# An antibody Fv against MJ0905 from Methanocaldococcus jannaschii

The starting design was an antibody Fv that straddled the N-terminal segment of the uncharacterized protein MJ0905.

Target: MSLAFIDPMIIRSLNKSKLRKKILYLLYKMYPHGIYLSEISRRVRSDPSNVLGCLKGMNGRYNGHFSLIELGLVECVERGGVKIYKLTDYGKKIVEVLKDQDSDFIESLRW

Starting Fv: VH: QVQLVQSGAEVKKPGASVKVSCKASGYTFTDHEMHWVRQAPGQGLEWMGYIFPDDGLTKYNEKFKGKATMTSDTSASTAYMELSSLRSDDTAVYYCARPKNSPRGLAYWGQGTTVTVSS VL: DIVMTQSPSTLSASVGDRVTITCKASQSILRLLAWYQQKPGKAPKLLISDASTLQSGVPSRFSGSGSGTEFTLTISSLQPDDFATYFCQQYFLIPWTFGQGTKLEIK

Folding the sequences together gives this model.
Amino acid sequence: MSLAFIDPMIIRSLNKSKLRKKILYLLYKMYPHGIYLSEISRRVRSDPSNVLGCLKGMNGRYNGHFSLIELGLVECVERGGVKIYKLTDYGKKIVEVLKDQDSDFIESLRW
Amino acid sequence: QVQLVQSGAEVKKPGASVKVSCKASGYTFTDHEMHWVRQAPGQGLEWMGYIFPDDGLTKYNEKFKGKATMTSDTSASTAYMELSSLRSDDTAVYYCARPKNSPRGLAYWGQGTTVTVSS
Amino acid sequence: DIVMTQSPSTLSASVGDRVTITCKASQSILRLLAWYQQKPGKAPKLLISDASTLQSGVPSRFSGSGSGTEFTLTISSLQPDDFATYFCQQYFLIPWTFGQGTKLEIK
Repeated sequence: MSLAFIDPMIIRSLNKSKLRKKILYLLYKMYPHGIYLSEISRRVRSDPSNVLGCLKGMNGRYNGHFSLIELGLVECVERGGVKIYKLTDYGKKIVEVLKDQDSDFIESLRW
Repeated sequence: QVQLVQSGAEVKKPGASVKVSCKASGYTFTDHEMHWVRQAPGQGLEWMGYIFPDDGLTKYNEKFKGKATMTSDTSASTAYMELSSLRSDDTAVYYCARPKNSPRGLAYWGQGTTVTVSS
Repeated sequence: DIVMTQSPSTLSASVGDRVTITCKASQSILRLLAWYQQKPGKAPKLLISDASTLQSGVPSRFSGSGSGTEFTLTISSLQPDDFATYFCQQYFLIPWTFGQGTKLEIK
């Protein structure tokens, strides 16, 4: 799958935040397993509120900046009343293309 | 309430151009991309591309590159699609459409603009 | 381009019937598929996104299923308002493409 066939809105939304890219890549490494908000927050070293904003969005809509769940890259699964976040099959394919074909994506993962 | 209101029907001769408008209301115009979809008489639907009004980002179906030009005027909350060098096989209904919160399902549609190209 | 093929092209049915419309993709599109209803002279109406997610205001007799290359739209008990043309659409790869349509007619 070539970067040219990916919806540019995905690339645009990811380029608004290094945190979104870091979360996306973390969930890629954990695929097919999900992880809790608090663990995501700890691993990417960002407050849970900022992480949740990247995953689900803020109150109201982003101004053309869709969250990872709205883009269809991440899903939230509830098990026993506890929420976990995991990469979708679509998200996995997108990350694989970005890893191979988008140098800005790789550079943003540098610490 | 989201509304997309398109300009009226057009009759054109081959070689002319046409510019279809789509006026949006009921939401913040710059928050969503605007898609264009065509339907030739008695035919199915074809995705033509979209424009994102916030920064003018466009994506075209390669089939319509060079034929269609998508623009927007944020002060008027209006998207435009211009078709150039019209031919008889450009005769179709042209729709503007917008996704809801899921960016890929087209939840809101204009009423359509019929463009007829005949000599 | 991903080709979306619907079957049947035309379907005749009576009020109360259970009907099923099939959409096949030329390659896997995961679950990135929408279903639309269109009546003559009107714009399409979104029924289902992500293969199975029913849109707000759409009657519960409509349902969608499938993943990969094969998808179905089912109307559990056909109503007079349901006679229309139905389209599937993939949004996995650009260009996004529609099926050729299935016309649902009264028997």

All structures and effects described here came from computation, not from experiment. Numbering is sequential along each chain; binder residues carry VH or VL, and unprefixed residues belong to the target.

In CDR-H2, VH Y50 hydrogen-bonded to D7 and the M9 backbone, VH F52 lay against M9, R12 and G64, and VH D54 and VH D55 formed salt bridges with R12. CDR-L3 covered M1, F5 and D7, with a main-chain hydrogen bond from VL I94 to F5. VL L30, VL L32 and VL F92 gathered around the helical residue Y90.

## The R61 region and the Y90 helix

VH H32W/N101E was computed to be strongly unfavorable. Both positions had been largely free of the target. The tryptophan now reached R61 and F66, and the glutamate paired with R61 but sat close to E70. That repulsion, or the loss of both VH Y50 hydrogen bonds, may have outweighed the gains.

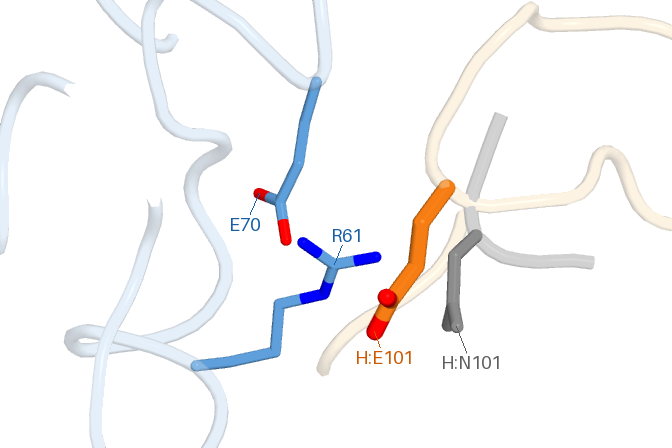
VH N101E beside R61 and E70, with the old side chain gray, the new one orange and target residues blue. Each close-up shows one of several predicted models, with close polar atoms joined by dashes; the text follows the consensus of the predictions, so the two can differ.

VH T30A with VL F92I was also computed to be strongly unfavorable. The threonine had only grazed G64, whereas the phenylalanine had spanned M1, Y90 and K93. Losing that ring is the likelier cause, but the variant gave no reliable model in which to check.

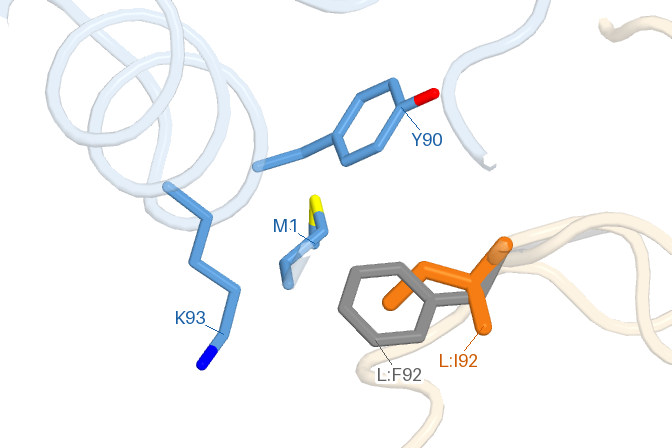
VL F92I with M1, Y90 and K93.

For VH H32D with VL L30N, the computed effect was again strongly unfavorable, and the Fv could not be placed with confidence. The histidine had made no stable contact, but the leucine had rested on D89, Y90 and K93, where a polar amide may be a poor substitute.

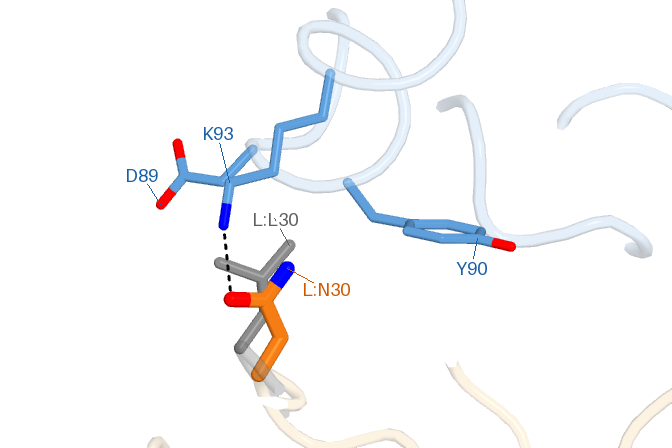
VL L30N with D89, Y90 and K93.

## Around D7, M9 and R12

VH E33Y/N101G was computed to be neutral. Unlike the glutamate, the tyrosine hydrogen-bonded to D7 and settled against M9 and F66, while the glycine stayed peripheral. VH Y50 lost its bond to the M9 backbone, so gains and losses may have cancelled.

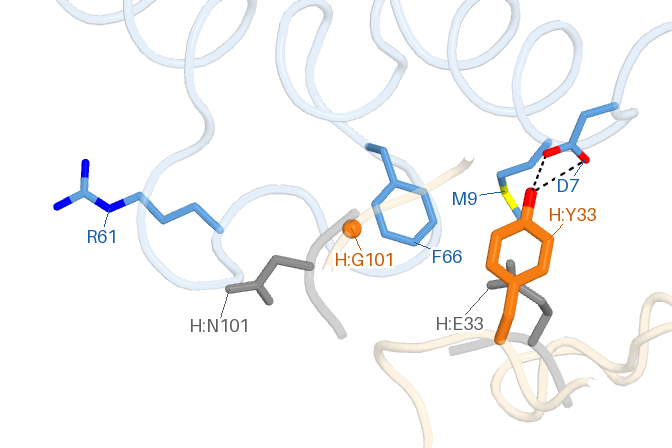
VH E33Y/N101G with D7, M9, R61 and F66.

VL L32I/W96K likewise made no appreciable computed difference. Isoleucine kept the Y90 contact, and lysine replaced ring packing against D7 with a salt bridge. The Fv shifted and picked up H65, without net benefit.

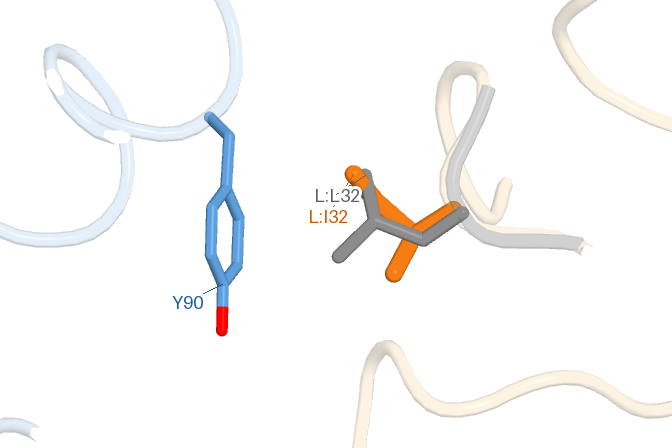
VL L32I beside Y90.

Combining VH F52Q/R104Y with VL F92D/L93K was computed to be strongly unfavorable, leaving the starting design as the running best. No dependable pose emerged. The arginine had been marginal, but the other substitutions put polar or charged groups where hydrophobic ones had covered M9, M1, F5 and Y90, probably stripping away important packing.

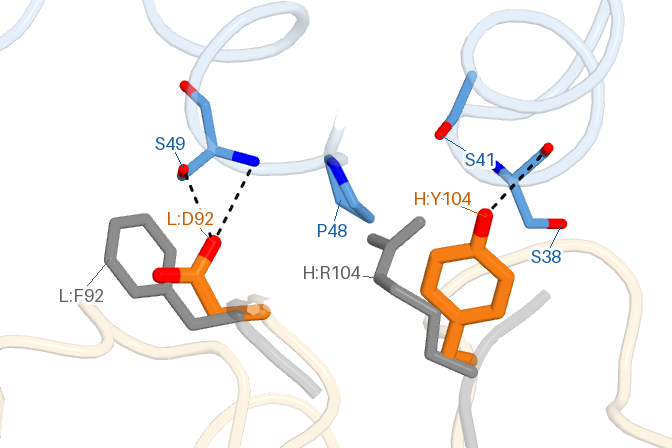
VL F92D and VH R104Y with S38, S41, P48 and S49, the old binder superimposed on the new pose.

VH D31G/F52Y was computed to be favorable and became the running best. The aspartate had skimmed R61 through G64, whereas glycine brushed only G64. Tyrosine retained M9 and R12, and VH P103 gained L71. These modest changes do not clearly explain the improvement.

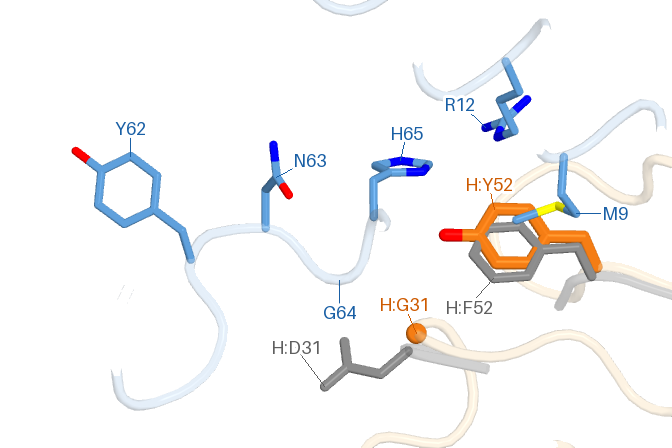
VH D31G/F52Y with M9, R12 and Y62 through H65.

On that background, VH L57F/S102P was computed to be slightly favorable and was carried forward. Phenylalanine lay against P8 and R12, which leucine had scarcely reached. Proline traded the serine's hydrogen bond to the E70 backbone for contact with M9, F66 and L71. The added nonpolar packing apparently just outweighed the losses, which included the VH D54 salt bridge.

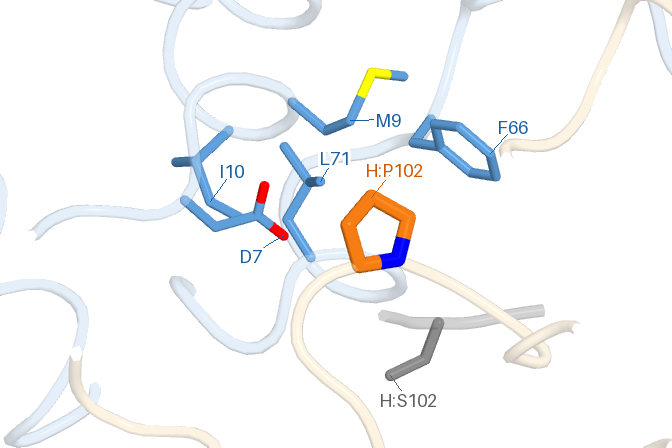
VH S102P with D7, M9, I10, F66 and L71, the old binder superimposed on the new pose.

## The stretch from R61 to L71

VH T28N/G31K/R104K with VL L93Q was computed to be neutral. The VH positions made at most glancing contacts before and after, which may explain their tolerance. The glutamine kept F5 but let go of M1.

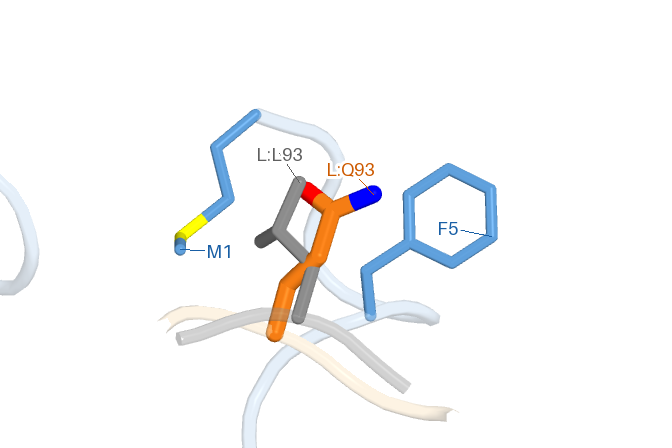
VL L93Q with M1 and F5.

The computed effect of VH H32Y/D54Y was also neutral. VH Y54 covered N63 and G64, where the aspartate had hardly engaged, but VH Y32 lost the histidine's contact with F66, suggesting an even exchange.

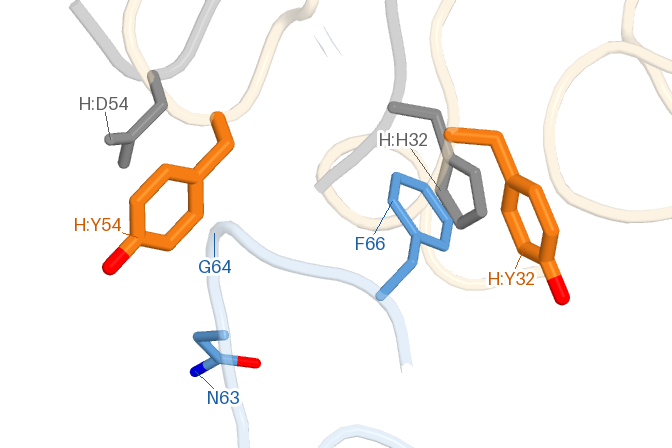
VH H32Y/D54Y with N63, G64 and F66.

VH Y52F/N101I left the computed result essentially unchanged. Phenylalanine kept M9 but lacked the hydroxyl that had bonded to the G64 backbone, and isoleucine kept E70 but not F66. The ring at VH 52 seemed to matter more than its hydroxyl.

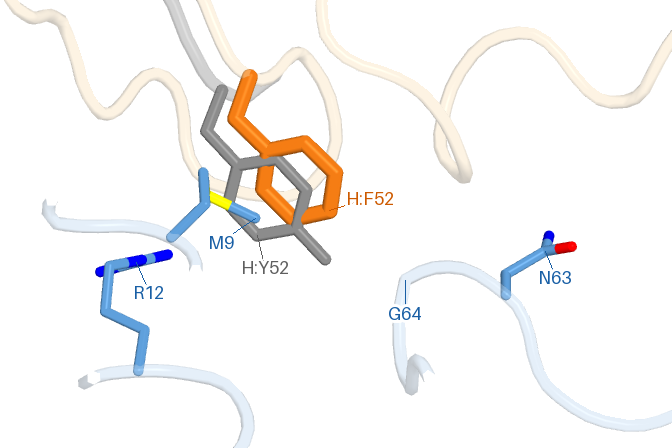
VH Y52F with M9, R12, N63 and G64.

VH H32Y/D54Y/K100E/P103V was computed to be favorable and became the running best. VH Y32 now leaned on R61 instead of F66, and VH Y54 extended along Y62, N63 and G64. The backbones of VH E100 and VH G31 hydrogen-bonded to R61, whose own backbone bonded to VH Y52. Valine kept the proline's contacts with I10 and Y90, exchanging L71 for D7. Since the tyrosine pair alone had been neutral, the gain appeared to need one or both CDR-H3 substitutions. Replacing a lysine with an acid may have made it easier for R61 to approach.

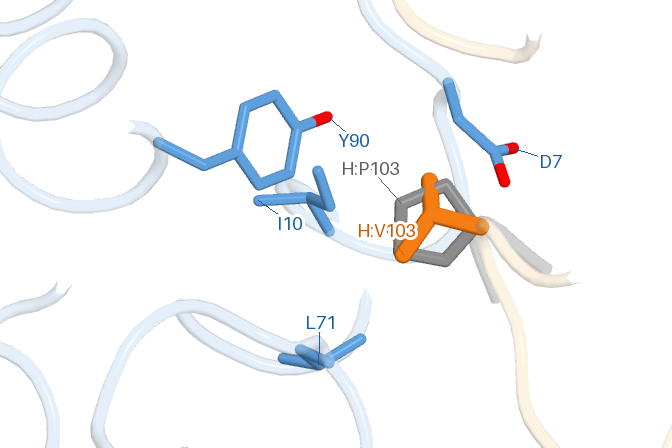
VH P103V with D7, I10, L71 and Y90.

## The periphery and the N-terminal segment

VH G105P with VL S52T was computed to be neutral. Neither position engaged the target before or after, and a new salt bridge from VL R31 to D89 came with lost packing at Y62 and D7.

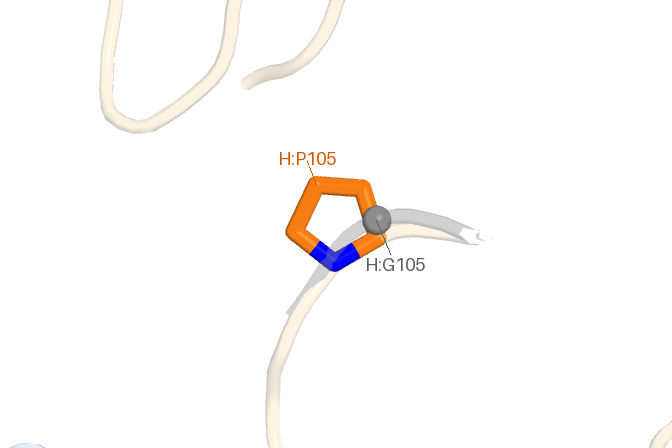
VH G105P, with no target residue near enough to draw.

VH F57K/K59V was computed to be unfavorable. Valine preserved the old lysine's contact with P8, but VH K57 lost the ring's hold on that proline and placed a positive charge by R12. The salt bridge from VH D55 to R12 also vanished, perhaps because the new lysine competed for the acid.

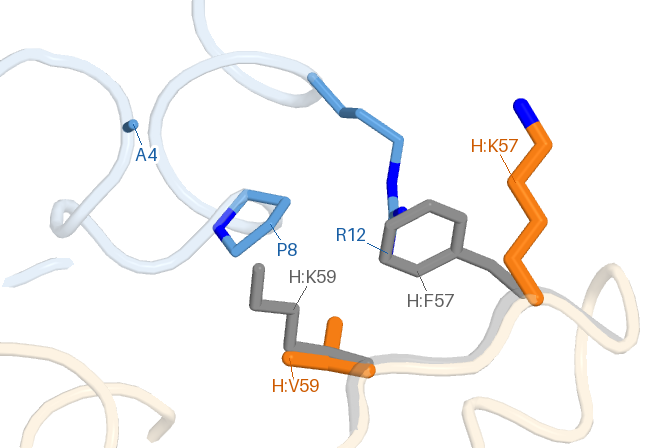
VH F57K/K59V with A4, P8 and R12.

VH E33L with VL S52T/L93A/W96R came out neutral in the computation. Leucine kept M9 while removing a like charge near D7, and arginine formed a salt bridge with D7. Possibly offsetting this, alanine largely withdrew from M1 and F5, and hydrogen bonds to R61 were lost. The threonine stayed clear of the target.

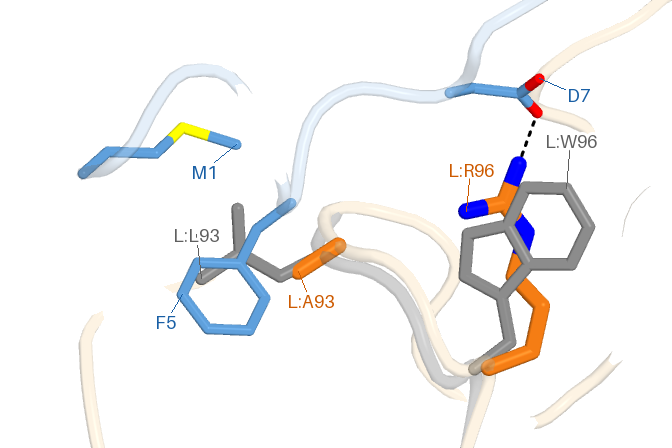
VL L93A/W96R with M1, F5 and D7.

## The Y62 edge

VH T28V/Y54K was computed to be unfavorable. Valine touched Y62 as threonine had, and lysine bonded to the Y62 backbone but gave up G64. R61 lost its contacts with VH G31, VH Y32 and VH Y52, plausibly because the added positive charge disturbed it.

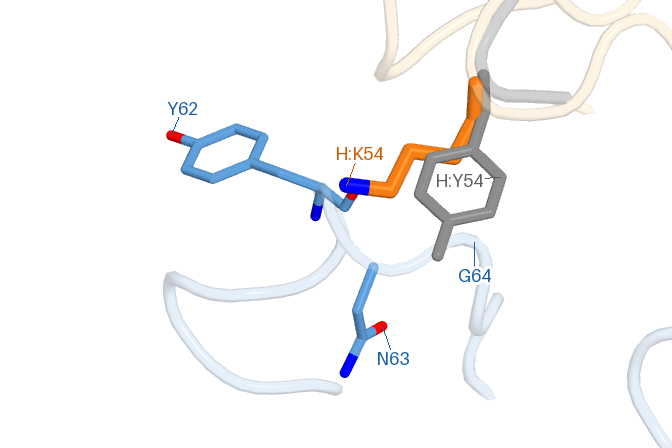
VH Y54K with Y62, N63 and G64.

VH G31D/Y54G/N101Q with VL L93G was computed to be unfavorable too. The aspartate met Y62, but neither it nor the glutamine kept its predecessor's hydrogen bond to R61. The glycines surrendered the packing along Y62 to G64 and most of that against M1 and F5. Any of these losses could have contributed.

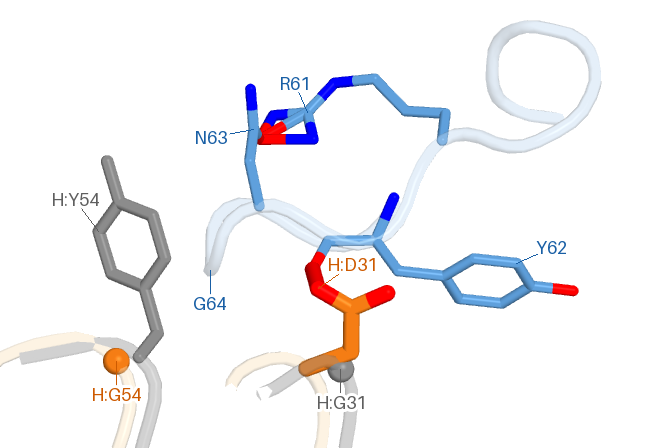
VH G31D/Y54G with R61, Y62, N63 and G64.

## The whole interface

The best design overall carried VH D31G/H32Y/F52Y/D54Y/L57F/K100E/S102P/P103V with VL unchanged. It was computed to be far more favorable than the start, and its interface was confidently modelled.

Final Fv: VH: QVQLVQSGAEVKKPGASVKVSCKASGYTFTGYEMHWVRQAPGQGLEWMGYIYPYDGFTKYNEKFKGKATMTSDTSASTAYMELSSLRSDDTAVYYCARPENPVRGLAYWGQGTTVTVSS VL: DIVMTQSPSTLSASVGDRVTITCKASQSILRLLAWYQQKPGKAPKLLISDASTLQSGVPSRFSGSGSGTEFTLTISSLQPDDFATYFCQQYFLIPWTFGQGTKLEIK

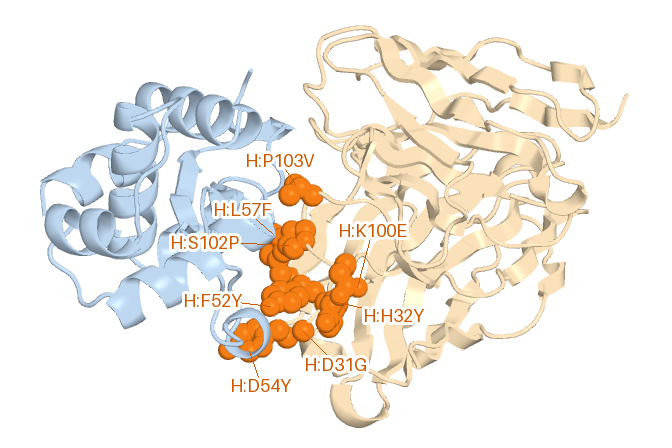
The final complex, with the target pale blue, the binder pale orange and side chains that differ from the start as orange spheres.

The predictions favored a binder that covered the target's nonpolar surface: an aromatic ring at VH 52 over M9, another at VH 57 over P8, and compact nonpolar residues at VH 102 and VH 103 against I10, F66, L71 and Y90. They also favored enclosing R61 through G64 with tyrosines at VH 32 and VH 54 and hydrogen bonds from VH G31, VH E100 and VH N101, although the tyrosines helped only alongside the CDR-H3 changes. The best design retained the polar links from VH Y50 to D7, VH D55 to R12 and VL I94 to F5, along with hydrophobic VL L30 and aromatic VL F92 at Y90.

Variants that put lysine at VH 54 or VH 57, near the target's arginines, or an acid at VH 101, beside E70, were disfavored, as were those that replaced VL L30 or VL F92, though none of these substitutions was tested alone. New salt bridges to D7 brought no net predicted gain.